# Minibinder designs against the ribonuclease P protein component

The target was the ribonuclease P protein component from Planctomycetota.

Target sequence: MTTYKFSKKSRISSKNDFKAIMDYKLFFRNELMTLYMAPKIRAESRFAVSISSKTAPAAVRNRLKRLAREAFRLSRDEIAGDFDYFIIYSARLSKRADSDINPVRGKKSKMSGGRNNQSASNGIKKITLSEVKRGFVTLAEQGRRRFEKEQNK

Starting binder sequence: SERERIVREFEREAQRIAREGRRENGGGPLTEDVKQELRDVHREYVDRYPDLEFDLDDALQYVQVMVAIEAGDSEDWDFEMDAQ

This is the structural model for those sequences.
């Protein structure tokens, strides 16, 4: 497989669409993600998601992207349909452990010394669809309210 | 606002650094040297304007993601567009 993973049918359009959403500068963040929003530029509301390769192994990143896609799909009745939405997962997720209270200094030479990947994966692997959906919907509502406030100036 | 102006100023500087770095490497993904330069400039702004740290973090992320999109970089960033 090639190293380039953009959707085939929207490559040129995707570049312009990603740029347009981010350049609108309507965004909010929480511990999981930053959400960019912009008025849609096509007939239907669209969704995009991105995650840094440094955040997690590929299988975990693919799962997180699927969770975001599912969150968008399941939230249609809860979010405004006149926006495009772009989620960027936080790079700080790579440091999420089962318990952030305990520092990772005990680095877990716990067994075979494969501690670095396992610890990060376990914390990130516990992210649920409910968490992603709740975060997304909350941020989307904040964005809608900011947008309406700015329109009424 | 003054806050918005400072963040935009950083963003433009970061964009300039990234564009120059891409030009020097033939339009590919950012090299580690360029990434370090971006972090250094970001640090300088955060040190000078600590109450803007989150805004400056967002601006840095914006530049990094925009460059990845333009370069078609699937090594540093995964992207997925809605199929529904």
């Amino acid at each position: 497989m090639t190293t380039y993973k953009f959707s085939k049918k929207s490559r040129i359009s995707s570049k312009n669409d990603f740029k347009a959403i981010m350049d609108y500068k309507l965004f909010f963040r929480n511990e999981l993600m930053t959400l960019y929003m912009a008025p849609k530029i096509r007939a239907e509301s669209r969704f995009a998601v991105s995650i840094s390769s440094k955040t997690a192994p590929a299988a975990v990143r693919n799962r997180l992207k699927r969770l975001a896609r599912e969150a968008f799909r399941l939230s249609r009745d809860e979010i405004a349909g006149d926006f495009d939405y772009f989620i960027i997962y936080s790079a700080r997720l790579s440091k999420r452990a089962d318990s952030d209270i305990n520092p990772v200094r005990g680095k877990k030479s716990k067994m075979s010394g494969g501690r670095n990947n396992q610890s990060a994966s376990n914390g990130i692997k516990k992210i649920t669809l409910s968490e992603v959906k709740r975060g997304f919907v909350t941020l989307a509502e904040q964005g809608r309210r900011r947008f309406e406030k700015e329109q009424n100036k | 606002s003054e806050r918005e102006r400072i963040v935009r100023e950083f963003e433009r500087e970061a964009q300039r650094i990234a564009r120059e770095g891409r030009r020097e490497n033939g339009g590919g993904p950012l090299t580690e040297d360029v990434k370090q330069e971006l972090r250094d400039v970001h640090r300088e702004y955060v040190d000078r304007y600590p109450d803007l740290e989150f805004d400056l973090d967002d601006a840095l992320q914006y530049v990094q993601v925009m460059v990845a999109i333009e370069a078609g970089d699937s090594e540093d960033w995964d992207f997925e567009m809605d199929a529904q």

All structures and outcomes here were computed predictions, untested by experiment.

## Design 1

The binder received p.Glu32Trp in helix 2 and p.Gln84Tyr at its tail. Glu32 had grazed target Lys54, and Gln84 target Arg73 and Arg76. This binder was predicted to bind about as avidly as the starting design, which remained the current lead. Tyr84 rested against target Arg76 and Trp32 found no lasting partner, suggesting that these peripheral positions mattered little.

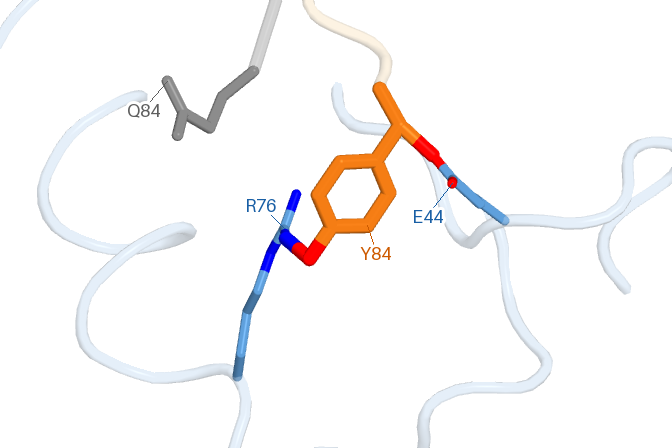
Mutation p.Gln84Tyr, with the old side chain gray, the new one orange, and target Glu44 and Arg76 blue. These views use one predicted model apiece and draw its polar contacts as dashes; the description keeps to bonds found in a majority of the models.

## Design 2

This design combined p.Glu32Met, p.Tyr62His, p.Glu70Ala and p.Gly72Asn. In helix 3, Tyr62 had touched target Met22 and hydrogen-bonded to Asp23, while Glu70 had a backbone hydrogen bond with target Lys15. Here the mutations lowered predicted binding. His62 bonded to target Tyr36 instead, and Asn72 to target Arg11, perhaps too little to repay the lost bonds.

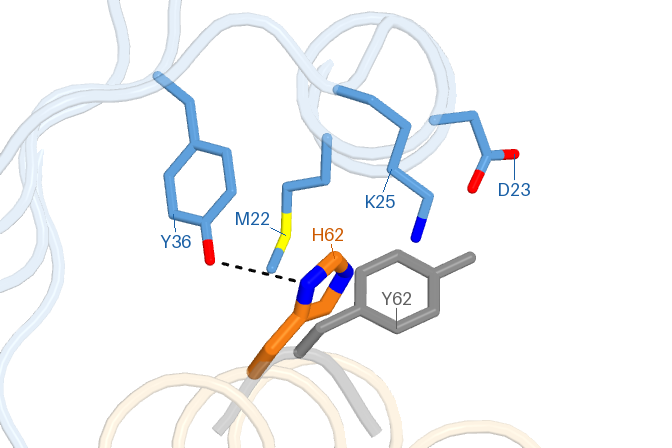
Mutation p.Tyr62His with target Met22, Asp23, Lys25 and Tyr36.

## Design 3

Mutations p.Val65Arg and p.Trp77Asn altered helix 3 and the binder's strand. Val65 had nestled against target Met22, Phe86 and Ile88, and Trp77 against target Ile51, Ser52 and Ile88. Predicted binding was sharply down. The binder could not be placed reliably, probably because charged and polar side chains suited this largely hydrophobic surface poorly.

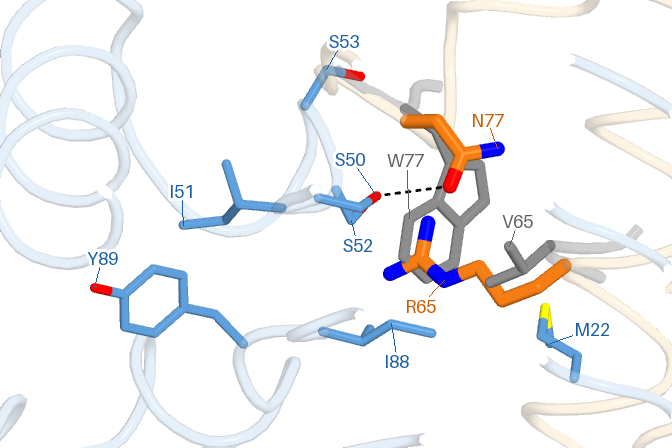
Mutations p.Val65Arg and p.Trp77Asn with target Met22, Ile51 and Ile88.

## Design 4

Loop mutations p.Phe54Asp, p.Gly72Asn and p.Ser74Pro accompanied p.Ile69Leu in helix 3. Phe54 had contacted target Arg29, and Ile69 target Lys15 and Phe18. Versus the current lead, the variant was modelled to bind about the same. Asp54 formed salt bridges with target Arg29 and Arg92, and Leu69 still met target Phe18, apparently an even exchange.

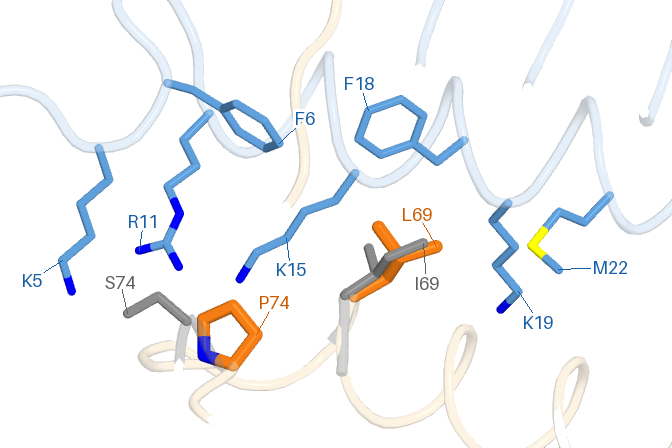
Mutations p.Ile69Leu and p.Ser74Pro with target Arg11, Lys15 and Phe18.

## Design 5

Mutation p.Ser74Asp came with p.Glu80Asp. In the strand, Glu80 had paired its backbone with target Val49, touched Lys65 and formed a salt bridge with Arg69. The target was expected to be bound about as well as by the current lead. Asp80 preserved these interactions, so a shorter acid seemed sufficient.

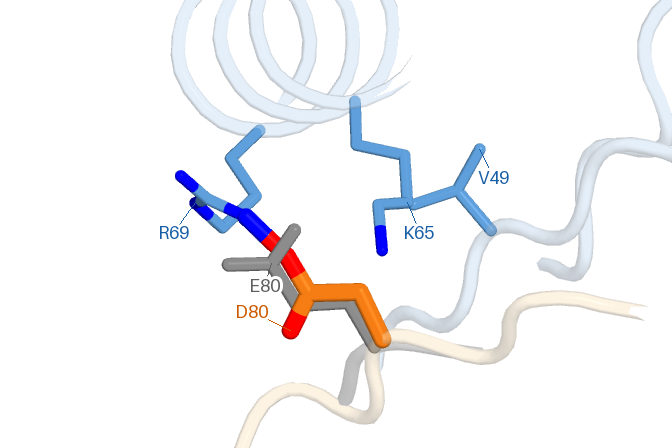
Mutation p.Glu80Asp with target Val49, Lys65 and Arg69.

## Design 6

Mutations p.Gln61Lys, p.Tyr62Gln, p.Ser74Lys and p.Glu75Arg spanned helix 3 and the following loop. Gln61 had contacted target Ile88, Tyr62 target Met22 and Asp23, and Glu75 target Ser53. Computed affinity decreased greatly relative to the current lead. No dependable complex emerged; added positive charge may have repelled the basic target, compounding the loss of the aromatic ring.

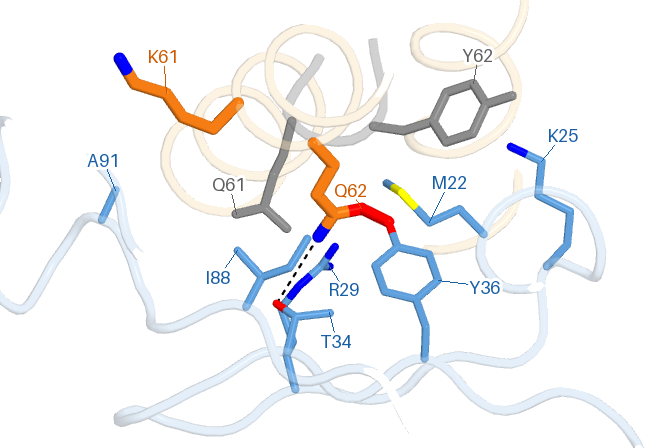
Mutations p.Tyr62Gln and p.Gln61Lys with target Met22, Tyr36 and Ile88.

## Design 7

This design carried p.Asp55Trp, p.Met66Glu, p.Ile69Ala and p.Asp78Glu. From helix 3, Met66 and Ile69 had covered target Lys15, Phe18, Lys19 and Met22. Strand residue Asp78 had formed salt bridges with target Arg61 and Lys65. The binder was predicted to bind far less avidly than the current lead. Its placement was uncertain, plausibly because the helix had lost much of its hydrophobic face.

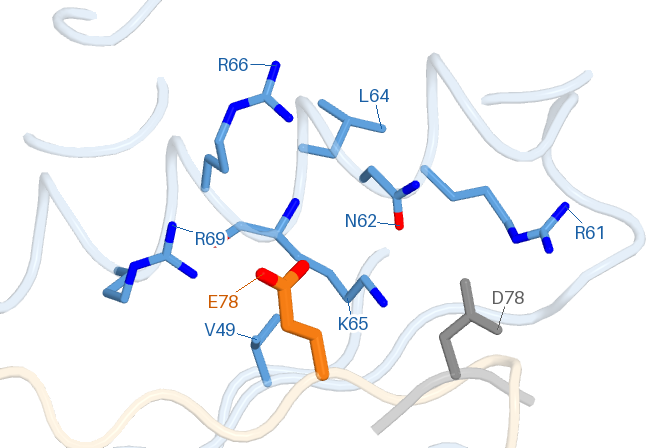
Mutation p.Asp78Glu with target Arg61 and Lys65.

## Design 8

Mutations p.Asp78Trp and p.Glu80Trp replaced the strand acids that had engaged target Arg61, Lys65 and Arg69. Here the pair lowered modelled binding. Neither tryptophan held a contact, the binder shifted, and its loop lost hydrogen bonds to target Ser53. Bulky neutral rings were probably a poor match for this positive patch.

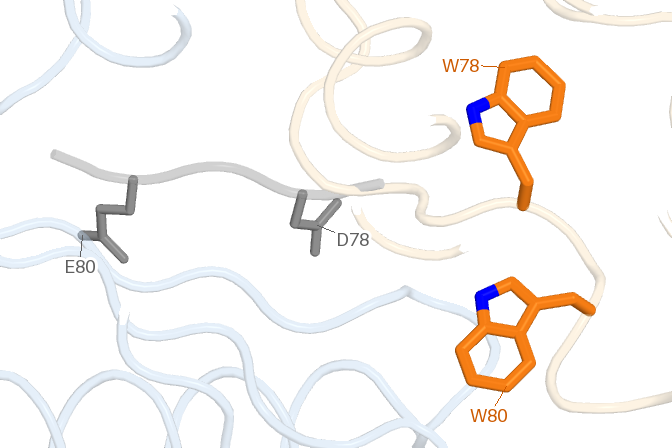
Mutations p.Asp78Trp and p.Glu80Trp, with the old binder overlaid on the new pose.

## Design 9

The loop before the strand received p.Ser74Leu and p.Asp76Pro. Ser74 had lacked a stable partner, whereas Asp76 had paired backbones with target Ser53. Predicted binding was down. Leu74 reached target Ser50 and Ser52, but Pro76 lost contact and the binder moved. Proline, rigid and without an amide hydrogen, may have disrupted the pairing.

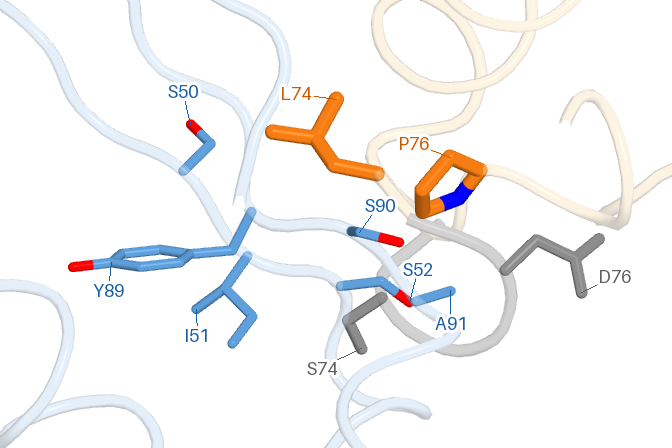
Mutations p.Asp76Pro and p.Ser74Leu with target Ser50, Ile51 and Ser52.

## Design 10

Mutation p.Gln15Met, at a noncontacting position in helix 1, joined p.Asp78Glu. Asp78 had hydrogen-bonded with target Ser50 and Ile51 and paired its charge with Arg61 and Lys65. Versus the current lead, the variant was predicted to bind tighter, and both mutations were carried forward. Glu78 kept those bonds and Met15 stayed off the target, so the contacts did not explain the gain.

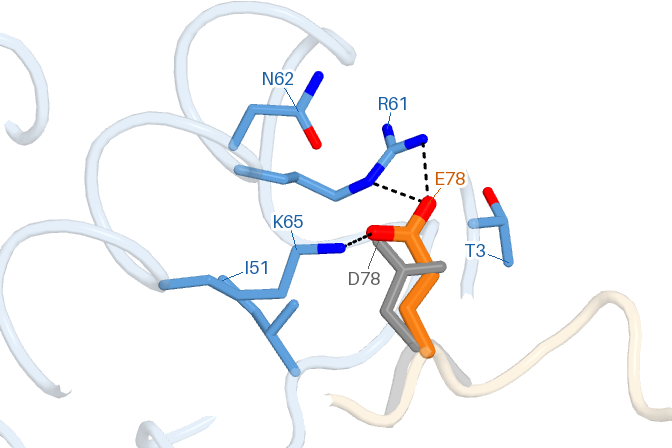
Mutation p.Asp78Glu with target Ile51, Arg61 and Lys65.

## Design 11

The mutations were p.Glu11Gln, p.Gly72Asn, p.Trp77Tyr and p.Glu78Asp. Glu11 in helix 1 had formed a salt bridge with target Lys25, and Trp77 had reached target Ile88. The target was expected to be bound worse than by the current lead. Both interactions disappeared, although Tyr77 still touched target Ile51 and Ser52. Either loss, or the return to Asp78, could have contributed.

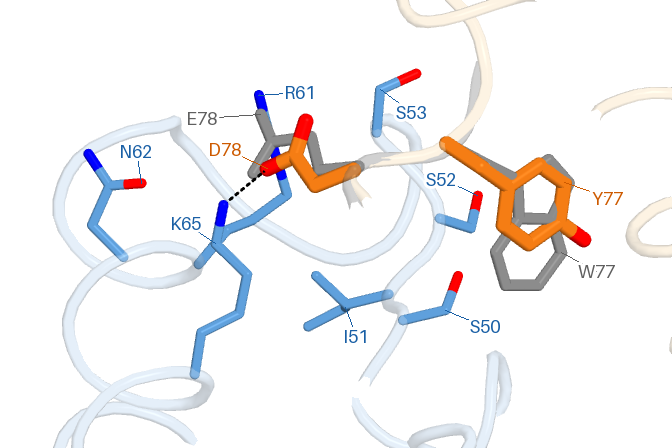
Mutations p.Glu78Asp and p.Trp77Tyr with target Ile51, Ser52, Arg61 and Lys65.

## Design 12

This design combined p.Glu53Asp, p.Phe54Ala, p.Tyr62Arg and p.Val65Ala. Loop residues Glu53 and Phe54 had engaged target Arg92, while Tyr62 and Val65 had shared target Met22. Computed affinity decreased steeply relative to the current lead. Arg62 still met Met22, but the loop contacts faded and Ala65 no longer reached the target, probably leaving the hydrophobic patch underfilled.

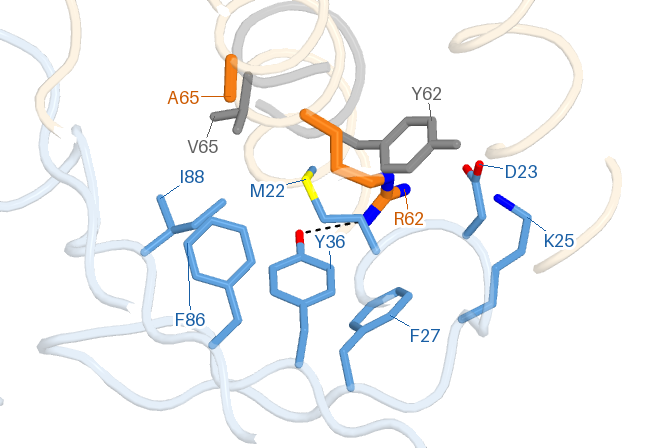
Mutations p.Tyr62Arg and p.Val65Ala with target Met22, Tyr36, Phe86 and Ile88.

## Design 13

Helix 3 received p.Gln61Ile and p.Glu70Lys. Gln61 had lain against target Ile88, and Glu70 had formed a salt bridge with target Lys19. The binder was predicted to bind much less avidly than the current lead. Ile61 retained the contact, while Lys70 only skimmed target Lys15 and Lys19, suggesting that repulsion had replaced attraction.

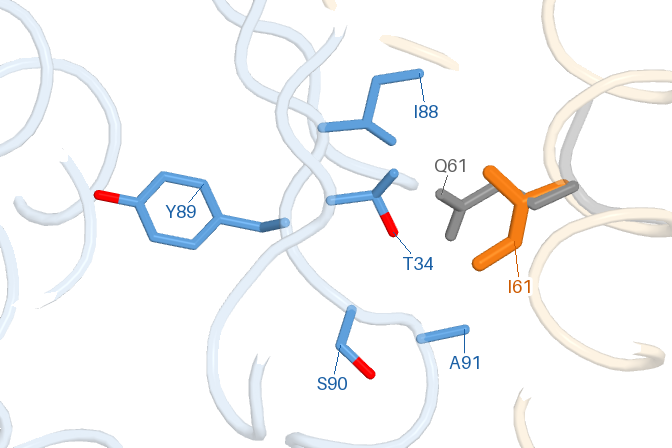
Mutation p.Gln61Ile with target Thr34, Ile88 and Tyr89.

## Design 14

The mutations were p.Phe54Tyr, p.Tyr62Ile, p.Phe79Ser and p.Asp82Leu. Strand residue Phe79 had sat against target Phe18, Ser50 and Phe86, and Tyr62 had bonded to target Asp23. Here the set greatly lowered predicted binding. Ser79 hydrogen-bonded to Ser50 but missed Phe86, and Ile62 lost the Asp23 bond. Removing these aromatic rings likely outweighed new contacts elsewhere.

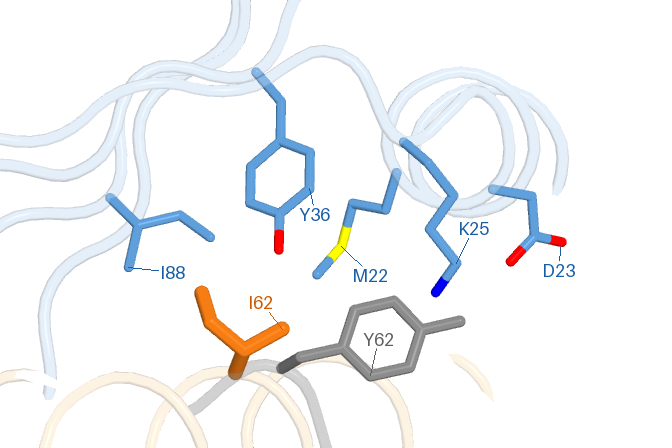
Mutation p.Tyr62Ile with target Met22, Asp23, Tyr36 and Ile88.

## Design 15

Mutation p.Val7Ile, off the interface in helix 1, accompanied p.Phe79Val, which replaced the ring facing target Phe18, Ser50 and Phe86. Modelled binding was down. Val79 reached only Phe18, and since Ile7 made no lasting contact, the smaller side chain at 79 was the likelier cause.

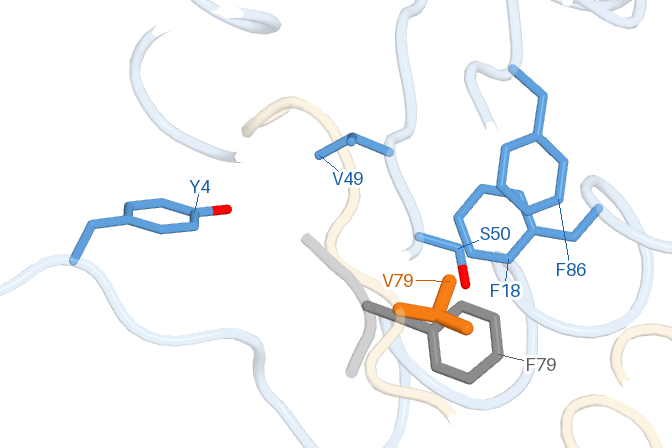
Mutation p.Phe79Val with target Phe18, Ser50 and Phe86.

## Design 16

This design carried p.Glu24Arg, p.Phe54Leu, p.Gln64Glu and p.Asp76Asn. Helical residues Glu24 and Gln64 had lacked stable target partners; Phe54 had touched target Arg29 and Arg92, and Asp76 target Ser52 and Ser53. Versus the current lead, the variant was predicted to bind tighter, and all its mutations were kept.

Asn76 retained backbone pairing with target Ser53, Glu64 brushed target Lys54, and binder Gln61 gained a hydrogen bond to target Thr34. Arg24 and Leu54 held no target contacts. The new bond or the acid near Lys54 may have helped, but no mutation was tested alone.

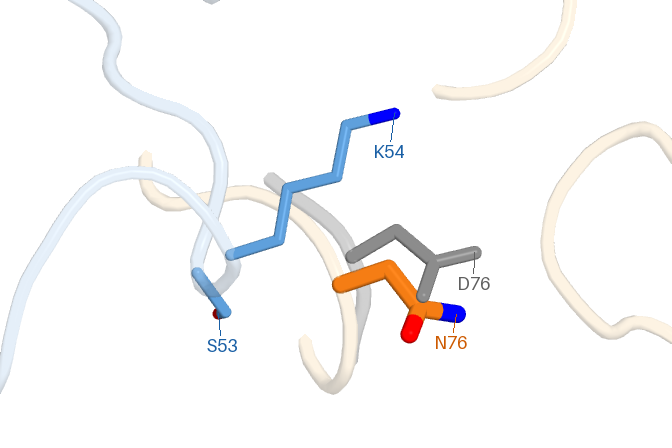
Mutation p.Asp76Asn with target Ser53 and Lys54.

## Design 17

The mutations were p.Glu11Met, p.Val65Arg, p.Glu78Leu and p.Phe79Arg. The glutamates had paired with target Lys25, Arg61 and Lys65, while Val65 and Phe79 had covered target Phe18, Met22, Phe86 and Ile88. The target was expected to be bound far worse than by the current lead. No credible arrangement was found, probably because salt bridges were removed while charges replaced hydrophobic anchors.

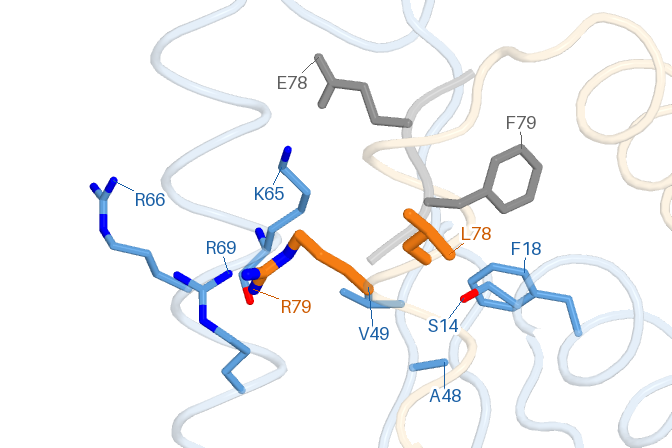
Mutations p.Glu78Leu and p.Phe79Arg with target Phe18, Val49 and Lys65.

## Design 18

Mutation p.Asn76Asp was paired with p.Phe79Val. Asn76 had bonded to the backbone of target Ser53, and Phe79 had contacted target Phe18, Ser50 and Phe86. Computed affinity decreased sharply relative to the current lead. Val79 again reached only Phe18, the binder shifted, and backbone pairing with target Ile51 and Ser53 was lost. The ring may have helped hold the strand in place.

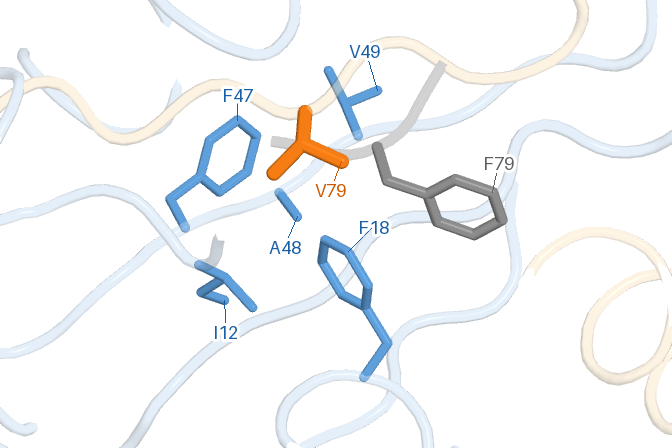
Mutation p.Phe79Val with target Phe18, Phe47 and Val49.

## What the predictions favored

Design 16 was the best overall, with a confidently modelled interface and far better predicted binding than the start. It carried p.Gln15Met, p.Glu24Arg, p.Phe54Leu, p.Gln64Glu, p.Asp76Asn and p.Asp78Glu.

Final binder sequence: SERERIVREFEREAMRIAREGRRRNGGGPLTEDVKQELRDVHREYVDRYPDLELDLDDALQYVEVMVAIEAGDSENWEFEMDAQ

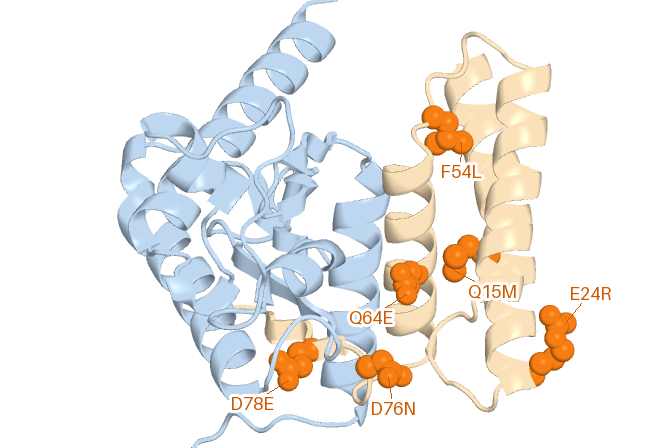
The final complex, with the target pale blue, the binder pale orange and the mutated side chains as orange spheres.

The predictions favored a binder whose residues 76 to 82 paired backbones with target Ser53, Ile51, Val49 and Phe47. Side chains alternated along this stretch: large aromatics at 77 and 79 covered target Ile51, Ile88, Phe18 and Phe86, while acids at 78 and 80 met target Arg61, Lys65 and Arg69. Glutamate was possibly preferable at 78, and either acid served at 80.

On helix 3, they favored tyrosine at 62 and hydrophobic side chains at 65, 66 and 69 around target Phe18 and Met22, flanked by acids at 58 and 70 facing target Arg29 and Lys19. Binder positions 54 and 84 appeared more tolerant.

Because mutations came in groups, these preferences remained inferences. The predictions argued against shrinking or charging binder positions 65 and 79, placing proline at 76, removing the strand's acids, and adding lysine or arginine at the interface.